The target is replication factor A protein 3 from Dothideomycetes: MAEQTPRINASILEQFTHRTVRILGKVTQLRGEEATIDAGGQINVHLNREAHLTVNHAVELIGKVQADLSVRVLTSTDFGENIDFSLADAVVDATHRHSEIFYSKE

The starting design is a 93-residue minibinder: QPSIFEVAAENAKSPYQLLDNILDAAFLAAQFMSPKQAVKELKEFKKSVKKYSKKVRKALKKAFNVILEVFEKVGINKDVIKAVKEIIEELSQ

The two are predicted to dock like this:
């Protein structure tokens, strides 16, 4: 019953088209309801009215990967400026190395 | 007051969500807590693990083994790593 939200970054984004995913990244550009985040590469995101991003802050997004590899944001959580991205990257890597216990790829 | 790990476990509605919630709690502790605070949260959780079923404890053990792997790779504080190892030992009983 509970849906899985795989933790991903830019390097594996194309494997998750049409899925709802979790992405932690740094906001690099913000223009209107569109933004760019760096999560091991650039990801274009389409914000909803409730998402309020801050440039140079870390943000965790739950969103749906589109066919063009943009992400439509469902929720966002601002993590400020003090995120250790090496830890964040290690978490993403570990969940994919142990994918049999964290999520299905289908 | 329950630890963040206990809250994470109690909010889970599936084995996958349990693993994911526990990993998320560890990530947040490592990012935003001092080593002393993180150790305290882990030790409080250790006290409560016996209330969980054998099936739940097996799942928790898998989650904490992944946490240990991650924390050792990035060089997390030794006292936090020791506290994680103690939870894994407790779950193995």
């Amino acid at each position: 019953m509970a849906e899985q939200t795989p933790r991903i970054n830019a390097s594996i984004l194309e494997q998750f088209t049409h899925r709802t995913v979790r992405i932690l990244g740094k906001v690099t550009q913000l223009r209107g309801e569109e933004a760019t985040i760096d999560a091991g590469g650039q990801i274009n995101v389409h914000l909803n009215r409730e998402a309020h991003l801050t440039v140079n802050h870390a943000v965790e997004l739950i969103g749906k990967v589109q066919a063009d590899l943009s992400v439509r944001v469902l929720t966002s959580t601002d993590f400020g400026e003090n995120i250790d991205f090496s830890l964040a990257d290690a978490v993403v890597d570990a969940t994919h190395r142990h994918s049999e216990i964290f999520y299905s790829k289908e | 007051q329950p630890s963040i790990f206990e809250v994470a476990a109690e909010n889970a509605k599936s084995p996958y969500q349990l693993l994911d919630n526990i990993l998320d709690a560890a990530f947040l502790a490592a990012q935003f807590m001092s080593p002393k605070q993180a150790v305290k949260e882990l030790k409080e959780f250790k006290k409560s693990v016996k209330k969980y079923s054998k099936k739940v404890r097996k799942a928790l053990k898998k989650a904490f083994n992944v946490i240990l792997e991650v924390f050792e790779k990035v060089g997390i504080n030794k006292d936090v790593i020791k506290a994680v190892k103690e939870i894994i030992e407790e779950l193995s009983q």

The site is largely helical, with a hydrophobic surface formed by target Ile83, Leu87, Val91, Ile101 and Phe102. Binder helix 2 lays Leu19, Leu23 and Phe27 against it, while its Asp20 and Asp24 pair with target Arg7 and Arg22. Binder helix 4 adds nonpolar contacts and pairs Glu69 and Lys73 with target Arg97 and Asp93, respectively. All structures and binding outcomes here are computed rather than measured. Each design carries substitutions in the binder and is compared with the best so far, called the reference.

The first design, L23Y/Q31T/E69Q/F71W, ranks far below the start. It cannot be placed reliably on the target, so only the old contacts can be read. Binder Leu23 lies against target Val91 and Phe102, and binder Phe71 against target Leu87, where larger rings may not fit. Binder Gln31, which hydrogen-bonds to the target Asp84 backbone, is also replaced.

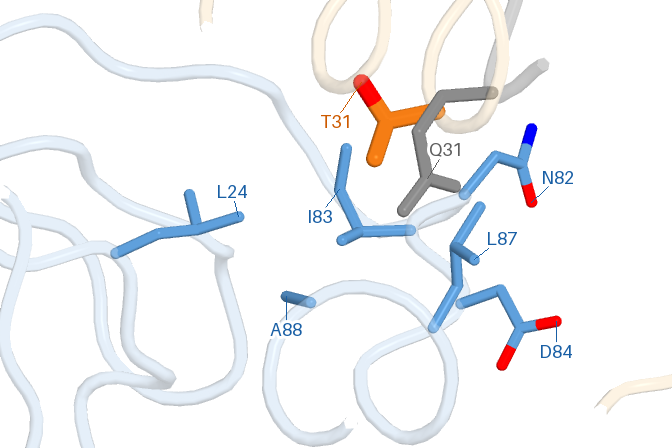
Q31T is shown near target Ile83, Asp84 and Leu87, with the old side chain gray, the new one orange and target residues blue. Each close-up shows one of several predicted models, with close polar atoms joined by dashes; the text follows the consensus of the predictions, so the two can differ.

With D20W/L28V/A30Y/F71L, predicted binding is reduced. Binder Trp20 spreads over target Arg7, Phe102 and Tyr103, and binder Tyr30 hydrogen-bonds to target Asp84. However, the salt bridges of binder Asp20 disappear, and the smaller Val28 and Leu71 lose hold of target Phe79 and Leu87. The added aromatic packing apparently cannot repay these losses.

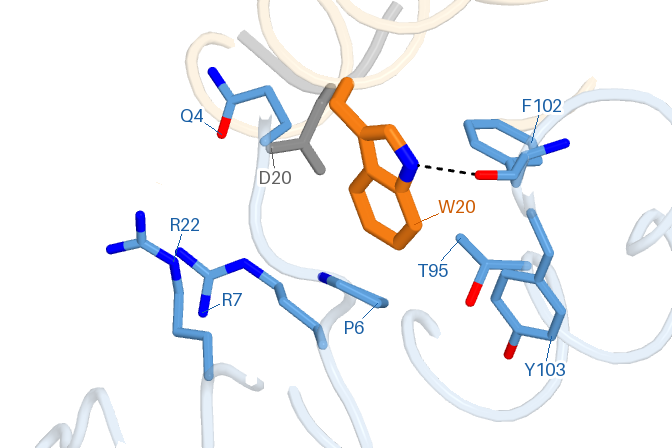
D20W is shown among target Arg7, Arg22, Phe102 and Tyr103.

Computed binding goes down sharply for L23Y/A30F/Q31M/V70L. No dependable bound arrangement emerges. Binder Leu23 and Val70 both touch target Val91 in the reference, so enlarging them together may crowd that surface, although the other substitutions could contribute.

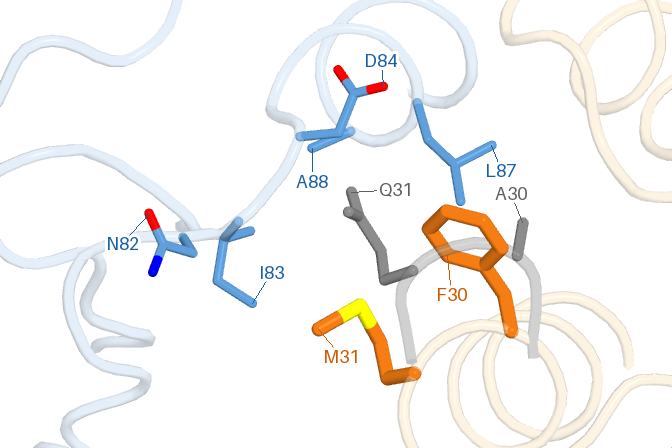
Q31M and A30F appear beside target Ile83, Asp84 and Leu87.

Y16M/V66L leaves predicted binding essentially unchanged and is not kept. Binder Met16 retains the tyrosine's contacts with target Gln4 and Phe102 but loses Ile101, while binder Leu66 additionally reaches target Ala94. Both positions seem to accept other nonpolar side chains.

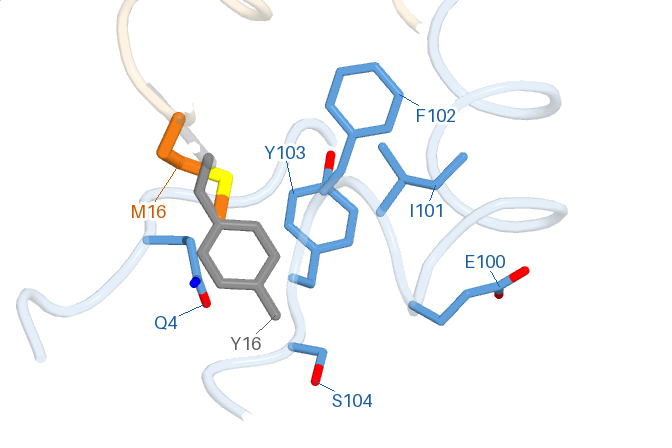
Y16M is drawn with target Gln4, Ile101 and Phe102.

Y16M/L23N/Q31I/V74Y ranks far worse, and its placement on the target is uncertain. Since Met16 is tolerated in the preceding design, suspicion falls on the other substitutions. Binder Asn23 would put a polar amide against target Val91 and Phe102, while binder Ile31 has no side-chain donor for the target Asp84 backbone.

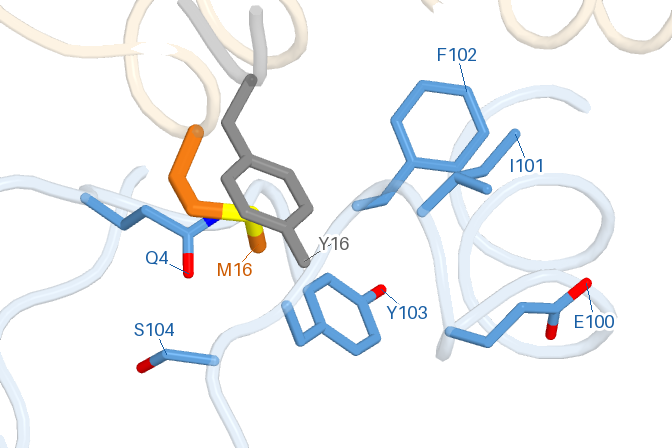
Y16M is viewed alongside target Gln4 and residues Glu100 to Ser104.

D20Y/Q31D is predicted to destabilize the complex severely. The model settles on no clear interface, but the old contacts suggest why. Binder Tyr20 lacks the charge that pairs with target Arg7 and Arg22, and binder Asp31 would bring a carboxylate close to target Asp84 in place of a hydrogen-bonding amide.

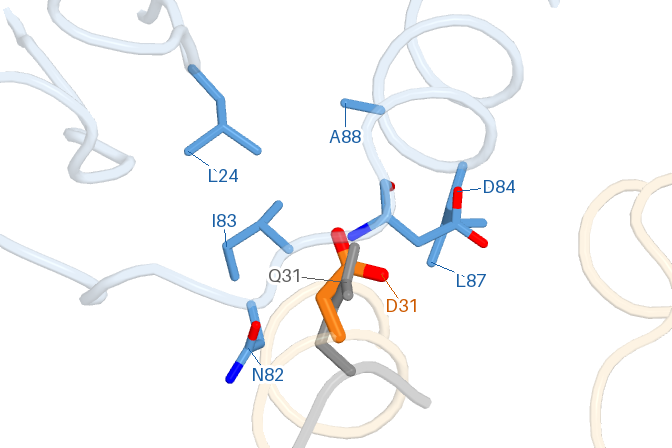
Q31D is shown near target Ile83, Asp84 and Leu87.

For V66S/E69G, predicted binding is greatly reduced, and the binding mode is unresolved. In the reference, binder Val66 rests on target His98 and Phe102, and binder Glu69 engages target Arg97 and His98. Serine offers little nonpolar surface, while glycine removes the side chain and may loosen helix 4.

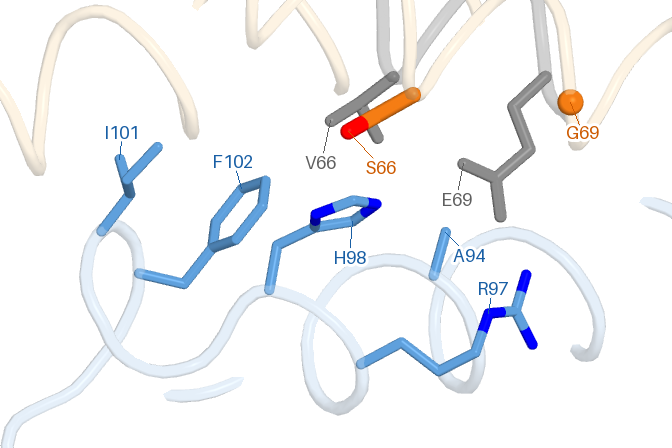
V66S and E69G appear with target Arg97, His98 and Phe102.

L23H/Q31R/E69D/K73R also ranks much lower, without a trustworthy model of the complex. The helix 4 substitutions preserve charge but alter reach, which could disturb pairing with target Arg97 and Asp93. Binder His23 adds polarity to a hydrophobic contact, and Arg31 replaces a neutral amide with a long cation.

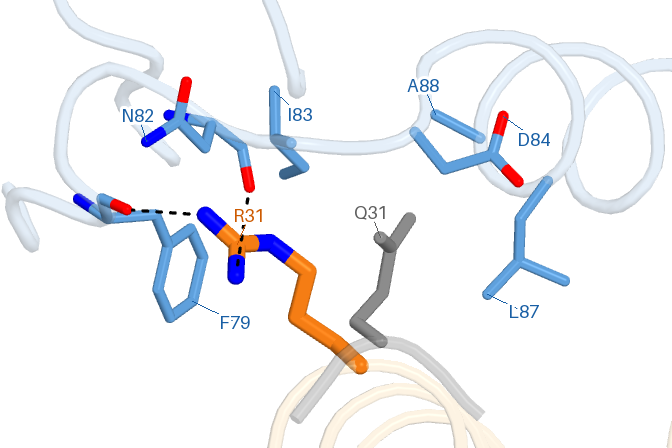
Q31R is drawn beside target Asn82, Ile83 and Asp84.

A large drop in computed binding follows L23K/L28I/Q31H/E69W. The new contacts cannot be assigned with confidence. Burying binder Lys23 against target Val91 and Phe102 would probably be costly, and binder Trp69 cannot keep the salt bridge to target Arg97.

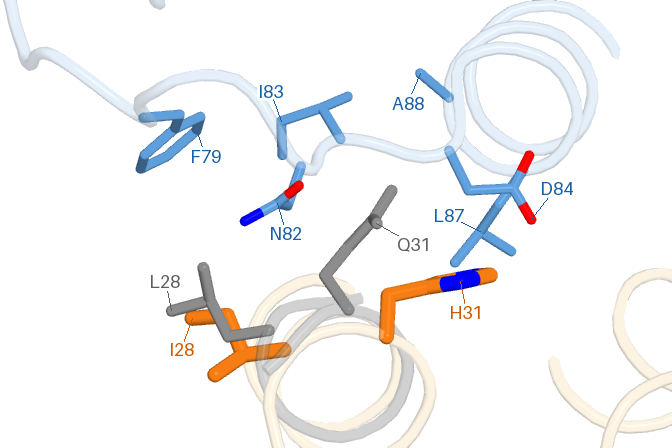
Q31H and L28I, overlaid on the earlier design's pose, are shown near target Phe79, Ile83 and Asp84.

Q17R/D24Q/Q31N/E69Q ranks better than the start and becomes the reference. Binder Asn31 preserves the hydrogen bond to the target Asp84 backbone with a shorter amide, and binder Phe27 now also reaches target Ile83. Binder Gln24 exchanges salt bridges for hydrogen bonds to target Arg7 and Glu60, removing a close approach of negative charges. Binder Gln69 still bonds to target His98, whereas binder Arg17 lies near the like-charged target Arg22. The gain cannot be assigned to any one substitution.

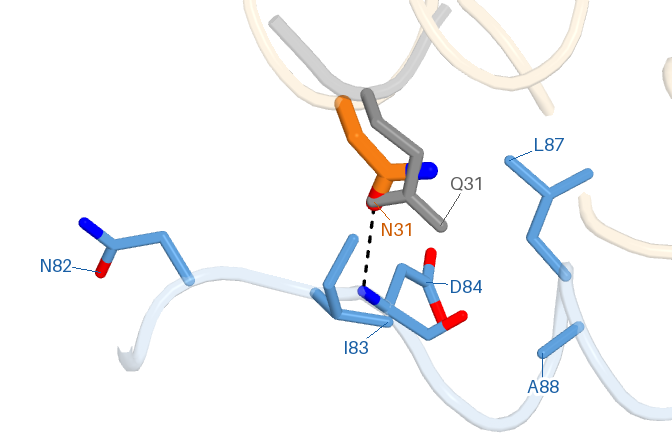
Q31N is shown with target Ile83, Asp84 and Leu87.

Predicted binding is improved again by L18I/L19S, and both substitutions are carried forward. Binder residue 18 has no persistent target contact in either form, and binder Ser19 keeps target Phe102 while giving up the leucine's contact with Ile101. The contacts do not explain this improvement.

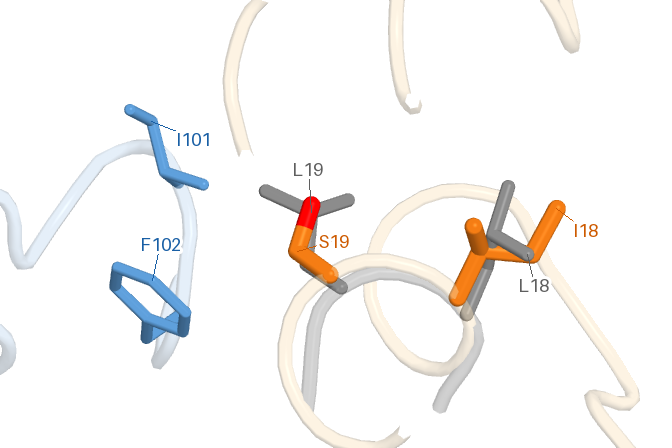
L19S and L18I are drawn with target Ile101 and Phe102.

Against this new reference, Y16F/R17W/D20P/L28H ranks far worse. Binder Phe16 finds target Tyr103 and Ser104, and binder Trp17 covers target Glu3 and Gln4, but binder His28 loses target Phe79. Proline at binder position 20 abolishes that residue's salt bridges and may also distort helix 2.

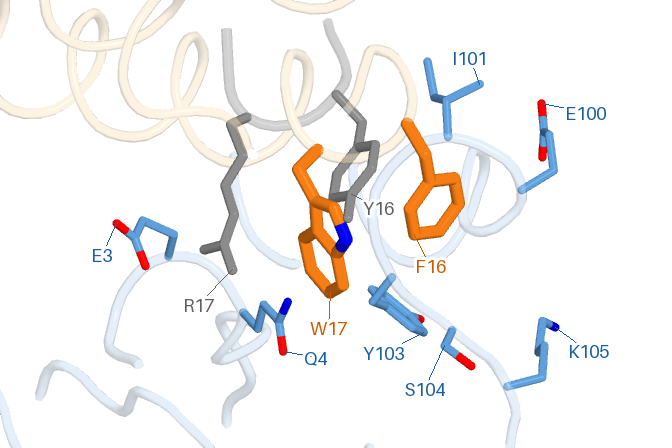
Y16F and R17W appear near target Glu3, Gln4, Tyr103 and Ser104.

F27Y/V74A is predicted to destabilize the complex strongly, leaving its geometry undetermined. In the reference, binder Phe27 sits among target Leu24, Ile83, Leu87 and Ala88, a nonpolar setting likely to disfavor a hydroxyl. Shortening binder Val74 would also thin the packing on target Leu87.

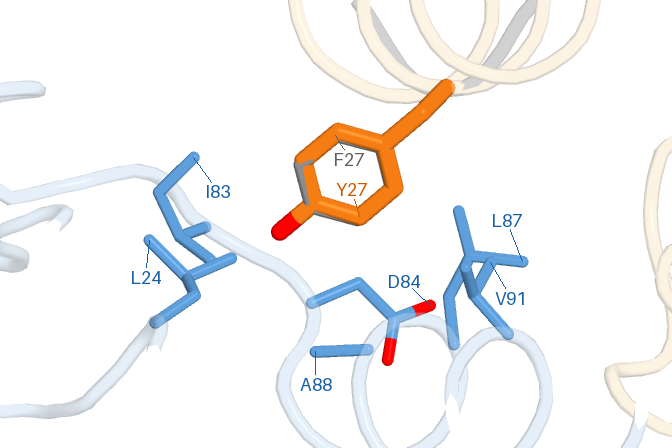
F27Y is shown among target Leu24, Ile83, Leu87 and Ala88.

E10K/R17D/S19Q/Q24D ranks about level with the reference, which is retained. Binder Asp24 recovers its salt bridges to target Arg7 and Arg22, and binder Gln19 touches target Ile101 instead of Phe102. Binder residues 10 and 17 make little or no contact. Restoring the charge pairs thus brings no net gain in this combination.

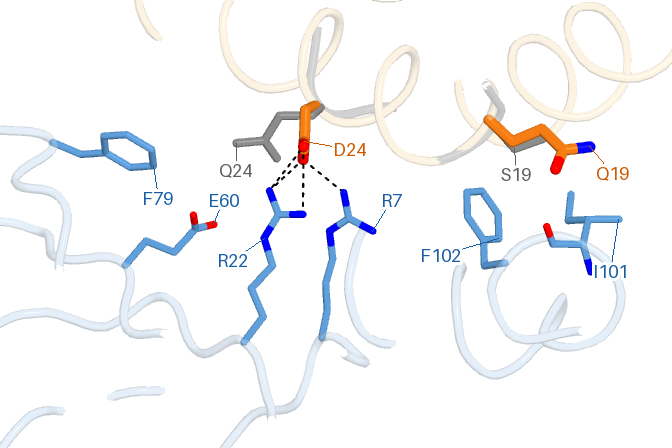
Q24D and S19Q are drawn with target Arg7, Arg22, Ile101 and Phe102.

Computed binding goes down steeply with D20Q/L23S/Q69L/V70I. Binder Ile70 extends its packing to target Val91 and Ala94, but binder Ser23 no longer reaches Val91. Binder Gln20 forfeits the salt bridges to the target arginines, and binder Leu69 cannot hydrogen-bond to target Arg97 or His98. These losses plausibly outweigh the new packing.

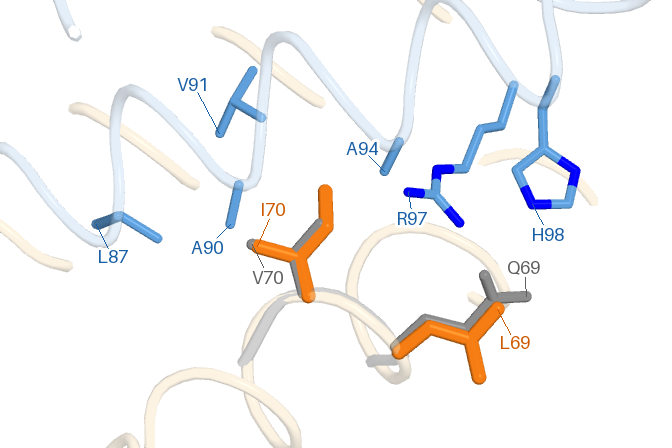
V70I and Q69L appear beside target Val91, Ala94, Arg97 and His98.

Y16L/R17Q/Q24D/Q69E is predicted to stabilize the complex and becomes the reference. Binder Leu16 lies against target Ile101, Phe102 and Ser104, whereas the tyrosine in the outgoing reference touches target Gln4 and Glu106. The other substitutions restore starting residues, renewing the salt bridges from binder Asp24 to target Arg7 and Arg22, and from binder Glu69 to target Arg97. Binder Ser19 gains a hydrogen bond to the target Ile101 backbone, although binder Leu28 loses target Phe79. Nonpolar packing and charge pairing may both contribute.

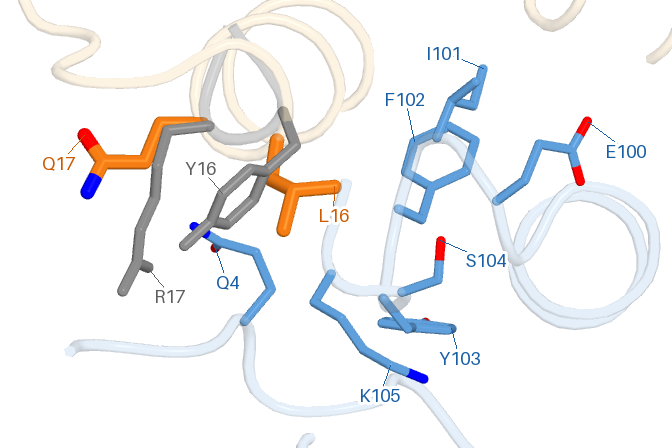
Y16L and R17Q are shown near target Gln4, Ile101, Phe102 and Ser104.

With S3N/L16K, predicted binding is about the same, and the reference stands. Binder Lys16 runs along target Phe102 and Tyr103 and bonds to the Ser104 backbone, perhaps offsetting the lost contacts with target Ile101. Binder residue 3 stays outside the interface.

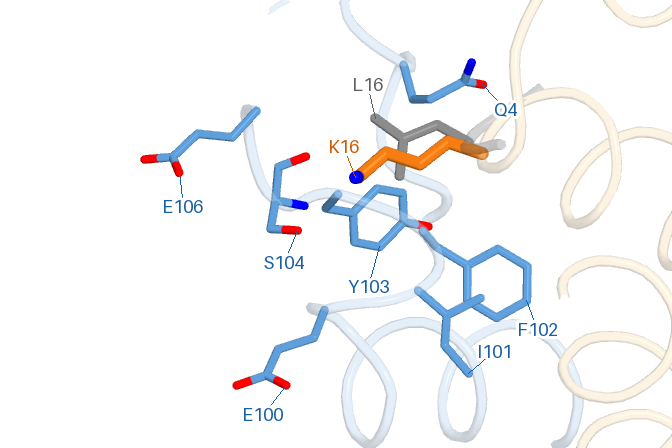
L16K is drawn with target Phe102, Tyr103 and Ser104.

A9V/S14N/I18L/K85E makes no appreciable difference to the ranking and is not adopted. None of these binder positions consistently touches the target before or after substitution, which fits the neutral result.

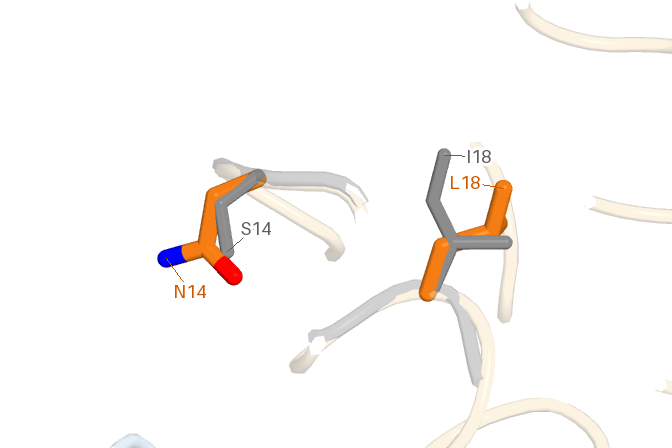
S14N and I18L are shown with no target residue near enough to draw.

Q17F/L23F/F27L/F71W ranks far lower than the reference. Binder Phe23 keeps the leucine's partners, but binder Leu27 loses target Leu24, Ile83 and Ala88, and binder Trp71 only grazes target Leu87. Binder Leu16 also parts from target Ile101 and Phe102. Shape therefore appears to matter even when the central side chains stay hydrophobic.

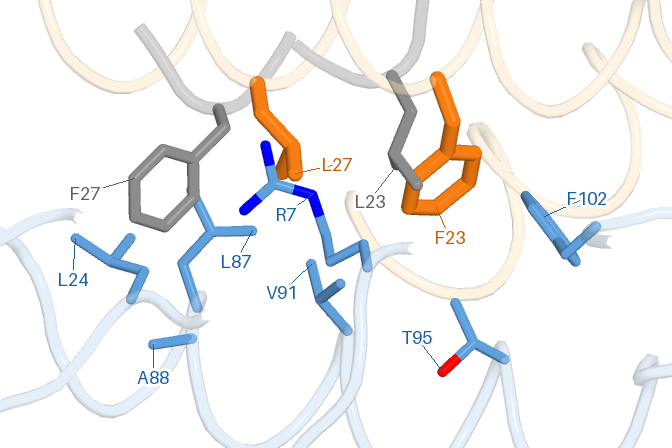
F27L and L23F appear among target Leu24, Leu87, Val91 and Phe102.

The best design overall is the reference established by Y16L/R17Q/Q24D/Q69E. It differs from the start by Y16L/L18I/L19S/Q31N, ranks far higher and has a confidently predicted interface.

Its sequence is: QPSIFEVAAENAKSPLQISDNILDAAFLAANFMSPKQAVKELKEFKKSVKKYSKKVRKALKKAFNVILEVFEKVGINKDVIKAVKEIIEELSQ

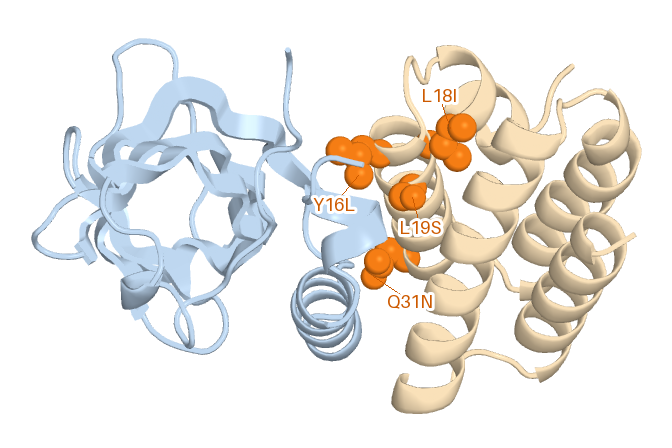
The whole final complex is shown with the target pale blue, the binder pale orange and side chains that differ from the start as orange spheres.

For this target, the predictions favor a closely fitted hydrophobic center flanked by complementary charges. At the center, binder Leu23 meets target Val91 and Phe102, and binder Phe27 covers target Leu24, Ile83, Leu87 and Ala88, supported by nonpolar binder Val66, Val70, Phe71 and Val74. On the flanks, binder Asp20 and Asp24 face target Arg7 and Arg22, and binder Glu69 and Lys73 face target Arg97 and Asp93. Every design that replaces Asp20 ranks lower, whereas positions 24 and 69 can accommodate glutamine.

At the edges, the favored binder has a neutral amide, asparagine, at position 31 for the target Asp84 backbone, serine at 19 for the target Ile101 backbone, and leucine at the more permissive position 16. The predictions argue against polar or aromatic replacements for binder Leu23, adding a hydroxyl to Phe27 or removing its ring, neutralizing Asp20, and stripping side chains from the contact face of helix 4. Because the substitutions all come in groups, these preferences for individual positions remain inferences.